# Mutations in a nanobody against an inosine monophosphate dehydrogenase-related protein

Target, an inosine monophosphate dehydrogenase-related protein from Oceanospirillaceae: MLKVKDIIRRRITALTPEMGLKEAVDKITEAGVLGLPVVDEHGELQGFVSEQDCLTRLLTESYHCDSHITVADIMRKNPLHLSEDLTVFSAAQLMGSGKPKVFPITREGKFVGILTRGHVVQALAESLEACKAF

Starting nanobody: EVQLLESGGGLVQPGGSLRLSCAASGRISDLDLMAWFRQAPGKERELVSEILRSGFTLYADSVKGRFTISRDNSKNTLYLQMNSLKPEDTAVYYCNALRFAGGSTSYYWGQGTLVTVSS

This is the structural model for those sequences.
Amino acid sequence: MLKVKDIIRRRITALTPEMGLKEAVDKITEAGVLGLPVVDEHGELQGFVSEQDCLTRLLTESYHCDSHITVADIMRKNPLHLSEDLTVFSAAQLMGSGKPKVFPITREGKFVGILTRGHVVQALAESLEACKAF
Amino acid sequence: EVQLLESGGGLVQPGGSLRLSCAASGRISDLDLMAWFRQAPGKERELVSEILRSGFTLYADSVKGRFTISRDNSKNTLYLQMNSLKPEDTAVYYCNALRFAGGSTSYYWGQGTLVTVSS
Repeated sequence: MLKVKDIIRRRITALTPEMGLKEAVDKITEAGVLGLPVVDEHGELQGFVSEQDCLTRLLTESYHCDSHITVADIMRKNPLHLSEDLTVFSAAQLMGSGKPKVFPITREGKFVGILTRGHVVQALAESLEACKAF
Repeated sequence: EVQLLESGGGLVQPGGSLRLSCAASGRISDLDLMAWFRQAPGKERELVSEILRSGFTLYADSVKGRFTISRDNSKNTLYLQMNSLKPEDTAVYYCNALRFAGGSTSYYWGQGTLVTVSS
């Protein structure tokens, strides 16, 4: 039975609360995802920053040339997240309409990777291909 | 905050049955997922069964056909009916729940109940 921990993207650089907005934008863009988790020096999940959050703040602050905006200033605290111990099938149902497209994944509060809808779709499609009776 | 308390564990012979209960301090109809996990001595904790708010259920391959997860929303209790027990089912069984509320995820764990399958 596939678990979330079997399909997550682990090689991803999370944001830190002290990181500046420009650097955060660069990291999100470079990672090719719609947002990234914010993680403290102990590896614990603190927040989440989406491209939308960045865009909203950039539109507001571009006129003032404010270079002191940090991730901590814009992040969503206490974000939705999932445990790596969930089955992929349960995660798919929990990620339904109105939920984020990128979920931070944790093990006992520690950030261990991200799960996207794409990861879930691909994993389920591969399971279907392996099923002879389907 | 939801508190979970397991009961129903004990010593049973191979081929026997037990029913585990998990009493919740709050409404289980508000939980997005409930589950049973188990941990045998010297092993990692493993998923046994899940039930989602919708009623959809999942079972580990090792327990399919032998175990049945269910819940009673009026009693705020999750159950695990365990039939045809084997020595390899010996473990501490934990109740677990997940809730999405206020843009946040909360996980709840019980203290566990010991099941020993031995002659």

The target site comprised helical F89, S90, Q93 and L94, strand residue F103, and loop residues M1, K3, N78–S83, D85–T87 and K99. Numbering is sequential along each chain, without an antibody scheme. None of these binders was made or assayed, so all structures and outcomes are predictions. The starting nanobody, which could not be placed reliably on the target, was the first lead, and all mutations were in the binder.

## Design 1: L58W

Due to L58W, the predicted interaction was undermined. Neither leucine nor the bulkier tryptophan at this CDR2 position gave a reliable pose, so no contact explained the decline.

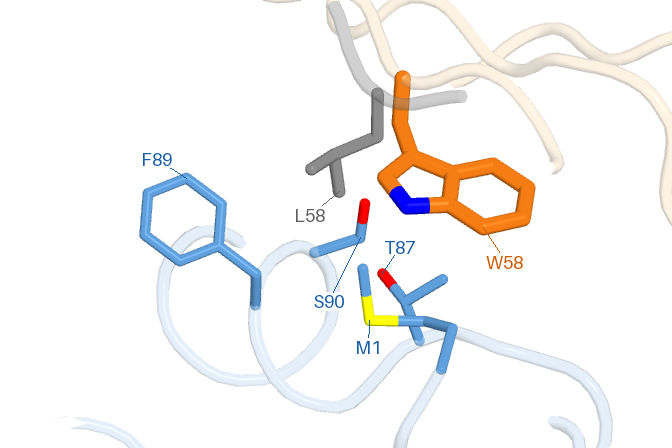
L58W near target M1, T87, F89 and S90, with the old side chain gray, the new one orange and target residues blue. In every panel, a dashed line is a polar contact in that particular model; the text counts only contacts that most of the models share.

## Design 2: S104I and T105F

Predicted affinity after S104I and T105F stood below that of the current lead. Both replaced small hydroxyl-bearing CDR3 residues with hydrophobic ones, but the pose remained uncertain and their effects were inseparable.

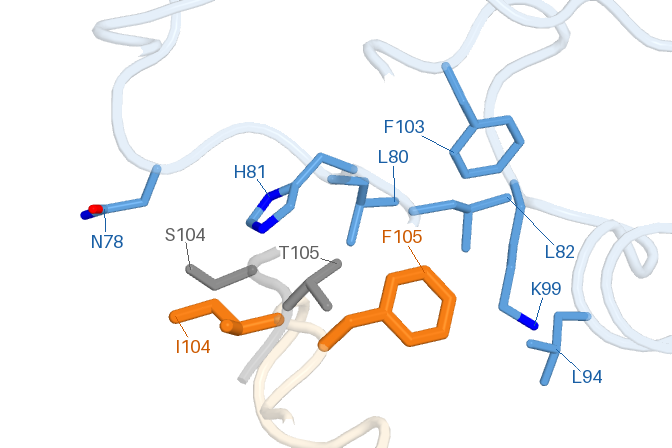
S104I and T105F near target N78, L80, H81 and L82.

## Design 3: L58A and S104T

Modeled binding under L58A and S104T was greatly improved, and this design became the current lead. A defined pose emerged, with A58 grazing target M1 and T87, and T104 resting against target N78 and hydrogen-bonding to its backbone. Less bulk in CDR2 or a stiffer, branched residue in CDR3 may have helped, but neither mutation was tested alone.

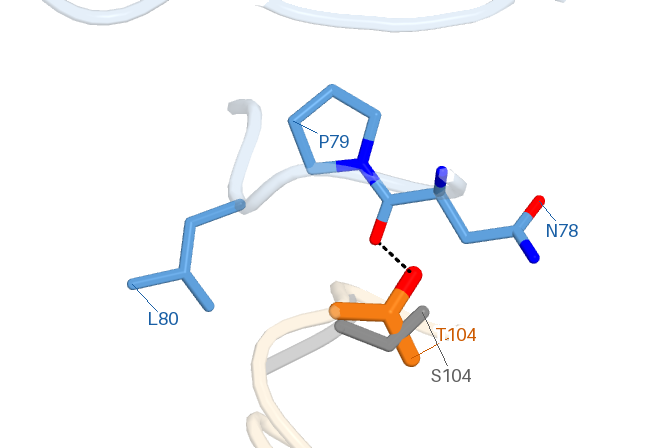
S104T near target N78, P79 and L80.

## Design 4: F100Y

F100Y was modeled next and appeared to impair binding severely. In CDR3, F100 had nestled among target L80, L82, L94 and K99, whereas tyrosine left no dependable pose. This largely nonpolar pocket probably could not accommodate the added hydroxyl.

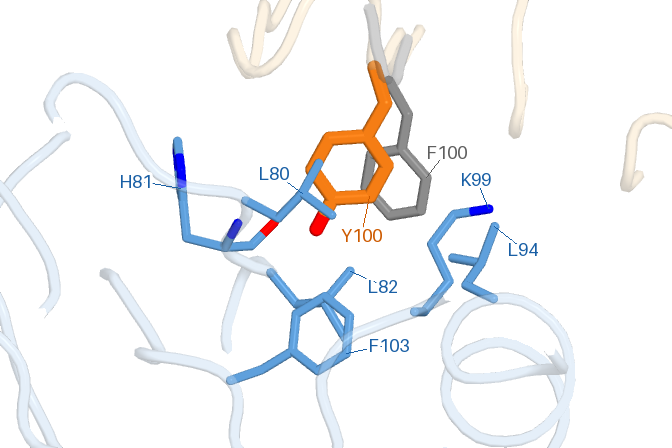
F100Y, overlaid on the earlier pose, near target L80, L82, L94 and K99.

## Design 5: Y107L

Carrying Y107L, the predicted complex appeared far less stable than the current lead. Y107 in CDR3 had lain against target S83 and hydrogen-bonded to its backbone. Leucine, lacking both ring and hydroxyl, could not be placed with confidence.

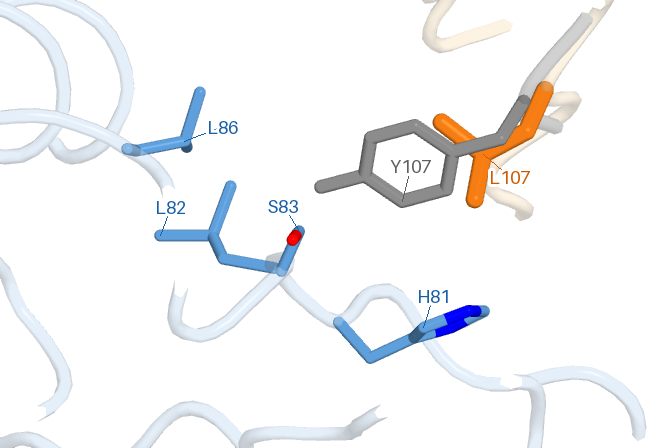
Y107L near target H81, L82, S83 and L86.

## Design 6: T105Q

In the T105Q variant, the predicted interaction was greatly weakened. Glutamine retained threonine's contact with target H81 and the hydrogen bond to its backbone, bonded further to H81 and reached target L80. Binder L98 also gained target L94. However, binder G103 lost its backbone hydrogen bond to target L80, F100 left target L82, and R45 lost a salt bridge to target D85. The longer side chain may have shifted CDR3 at a cost exceeding its local gains.

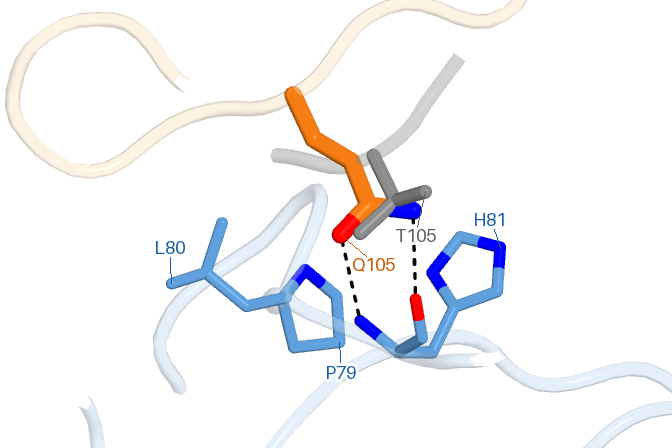
T105Q near target P79, L80 and H81.

## Design 7: L98V and G103F

Due to L98V and G103F, the modeled interaction was severely undermined, and the pose became uncertain. In CDR3, L98 had brushed target L82, L86 and L94, while G103 had paired backbone to backbone with target L80. That pairing may require glycine's flexibility, although shortening L98 could also have contributed.

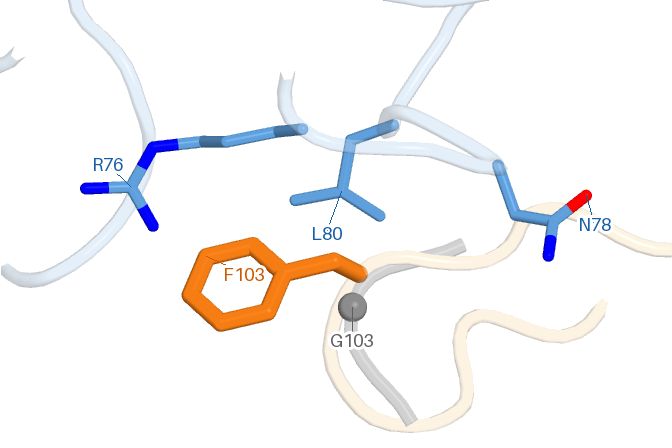
G103F near target R76, N78 and L80.

## Design 8: L33A

Predicted affinity after L33A stood far below that of the current lead. L33 in CDR1 had leaned against target L86, and alanine gave no settled pose, suggesting that this hydrophobic contact needed leucine's reach.

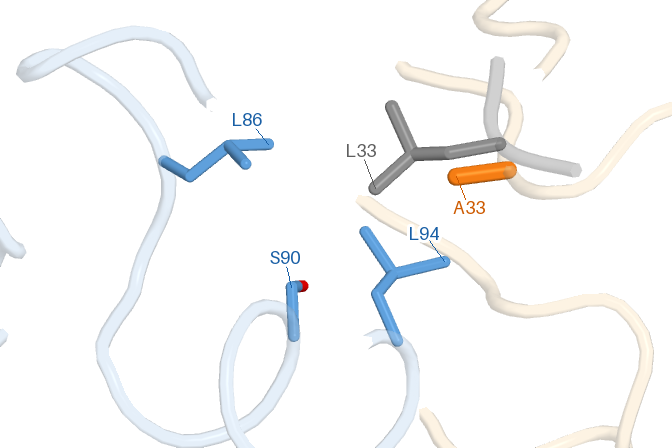
L33A near target L86, S90 and L94.

## Design 9: D32W and L33W

Computed binding under D32W and L33W was badly impaired. D32 had only skimmed target L94, while L33 had met target L86, and the mutant had no reliable placement. Adjacent tryptophans may have crowded CDR1 against the target, but neither could be blamed individually.

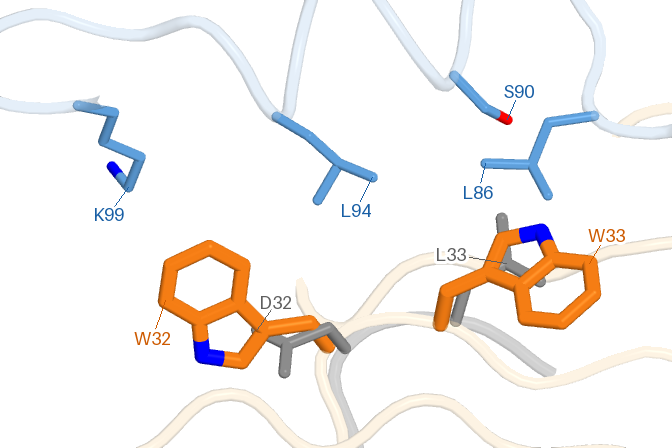
D32W and L33W near target L86, S90, L94 and K99.

## Design 10: F56M

F56M appeared in the model to enhance binding and was carried into the current lead. Phenylalanine in CDR2 had contacted target F89 and Q93, whereas methionine kept only F89. Binder E50 gained contact with target L86 and L98 with target L94, although the salt bridge from R45 to target D85 disappeared. The flexible side chain may have let neighboring residues settle closer.

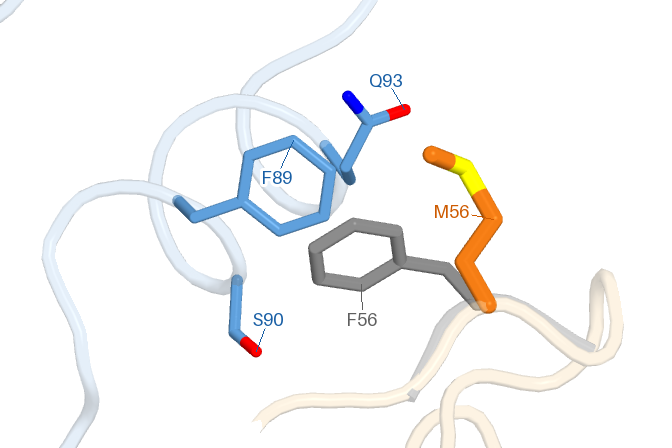
F56M near target F89, S90 and Q93.

## Design 11: Y107F

Carrying Y107F, the predicted complex appeared about as stable as the current lead, which was retained. Phenylalanine gave up the hydrogen bond to the target S83 backbone but still touched S83 and added target L82. The hydroxyl therefore seemed dispensable.

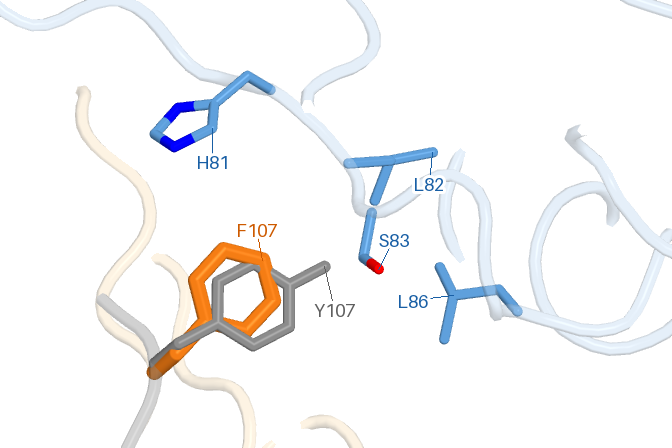
Y107F near target H81, L82, S83 and L86.

## Design 12: T104V and T105Y

In the T104V and T105Y variant, the predicted interaction was greatly weakened and no clear pose remained. The threonines had hydrogen-bonded to the backbones of target N78 and H81, respectively. Loss of the hydroxyl at 104, added bulk at 105, or both may have disturbed this fit.

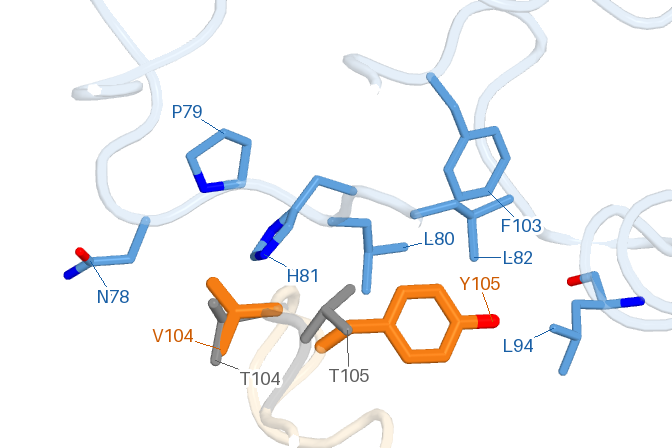
T104V and T105Y, overlaid on the earlier pose, near target N78, P79, L80 and H81.

## Design 13: F100I

Due to F100I, the computed interaction was sharply undermined, leaving the placement uncertain. Isoleucine is hydrophobic but smaller and branched, and probably could not fill the space among target L80, L82, L94 and K99. Together with F100Y, this suggested a pocket selective for both shape and polarity.

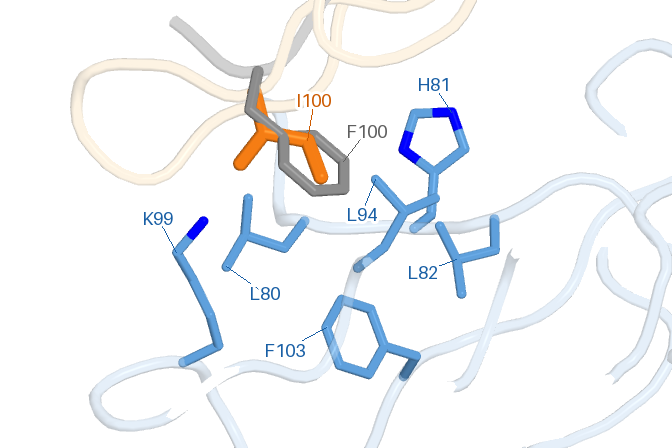
F100I near target L80, L82, L94 and K99.

## Design 14: Y107L

Predicted affinity after Y107L, now alongside M56, stood far below that of the current lead. Leucine lost tyrosine's hold on target S83 and made no lasting contact, while binder L98 withdrew from target L94. Because phenylalanine had been tolerated, the missing aromatic ring was the likely cause.

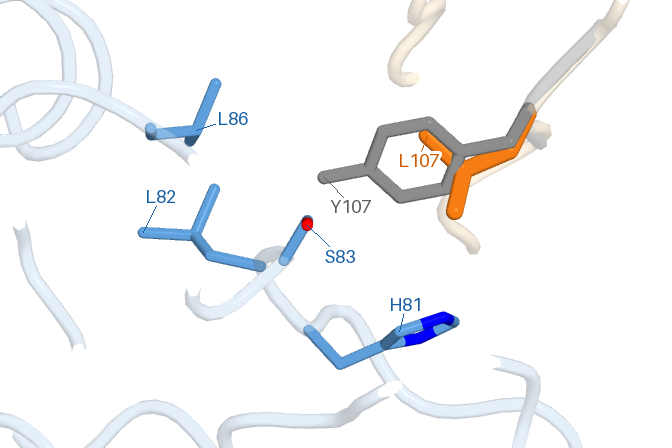
Y107L near target H81, L82, S83 and L86.

## Design 15: L33T and T104Y

Modeled binding under L33T and T104Y was severely impaired, with no trustworthy pose. A short polar residue replaced the leucine facing target L86, and a large ring replaced the threonine bonded to target N78. The result was consistent with L33A, but either mutation could have been responsible.

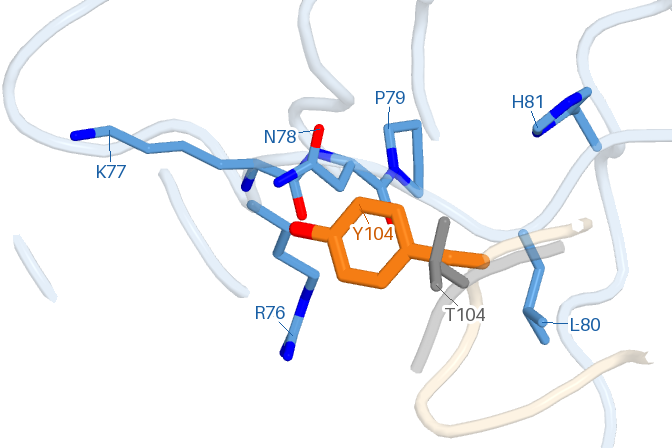
T104Y, overlaid on the earlier pose, near target K77, N78, P79 and L80.

## Design 16: Y59M and Y107F

Modeled together, Y59M and Y107F appeared to enhance binding, and both entered the current lead. M59 in CDR2 only grazed target M1, as tyrosine had. F107 traded the hydrogen bond to target S83 for broader contact along target H81, L82 and S83. Since Y107F alone had been neutral, the gain presumably involved Y59M or the combination, although the contacts of M59 did not explain it.

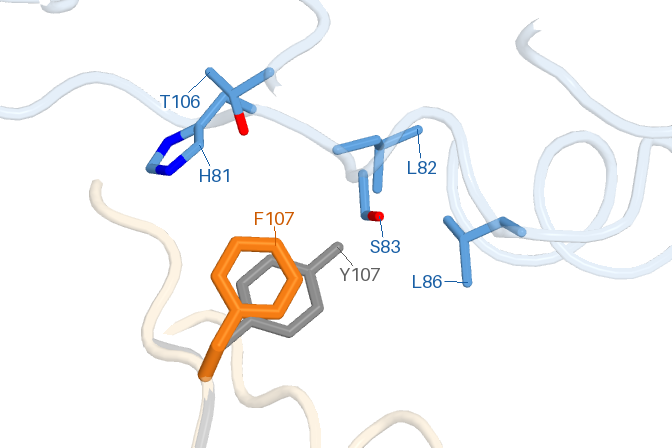
Y107F near target H81, L82, S83 and L86.

## Design 17: T104M and F107Y

Carrying T104M and F107Y, the predicted complex appeared far less stable than the current lead. M104 still touched target N78 but lost the hydrogen bond to its backbone, and binder G103 lost its bond to target L80. Y107 regained its bond to target S83 but left H81 and L82. Tyrosine had served in earlier leads, making T104M the likelier cause, though it was not isolated.

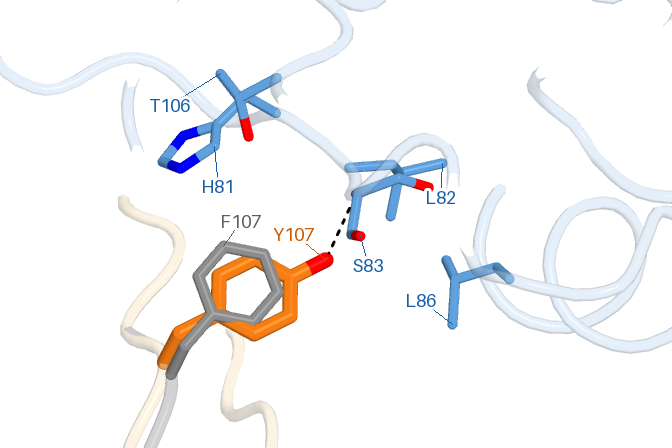
F107Y near target H81, L82, S83 and L86.

## The final design

Design 16 was the best overall, combining F56M, L58A, Y59M, S104T and Y107F. Its predicted binding was far better than that of the starting nanobody, with moderate confidence in the interface.

Final sequence: EVQLLESGGGLVQPGGSLRLSCAASGRISDLDLMAWFRQAPGKERELVSEILRSGMTAMADSVKGRFTISRDNSKNTLYLQMNSLKPEDTAVYYCNALRFAGGTTSFYWGQGTLVTVSS

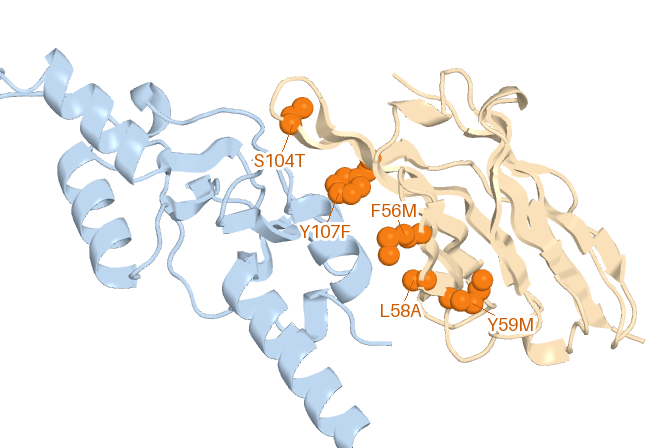
The final complex, with the target pale blue, the binder pale orange and side chains that differ from the start as orange spheres.

## What the predictions favored

The predictions favored a CDR3 lying along target N78–S83, with glycine at 103 and threonines at 104 and 105 hydrogen-bonding to the target backbone. They called for phenylalanine at binder 100, among target L80, L82, L94 and K99, and an aromatic ring at 107.

Elsewhere they favored medium-sized hydrophobic side chains, with binder L33 against target L86, L98 against L94, and M56 against F89. The best design also had alanine at 58 and methionine at 59. Several unmutated residues completed the interface: binder E50 hydrogen-bonded to target T87 and S90, L52 lay against target S90, Q93 and L94, and framework F37 and L47 met target D85 and M1, respectively.

The predictions argued against tyrosine or isoleucine at binder 100, leucine at 107, alanine at 33, tryptophan at 58 and glutamine at 105. Larger residues at 32–33 and 103–104 were also disfavored, although that evidence came only from paired mutations.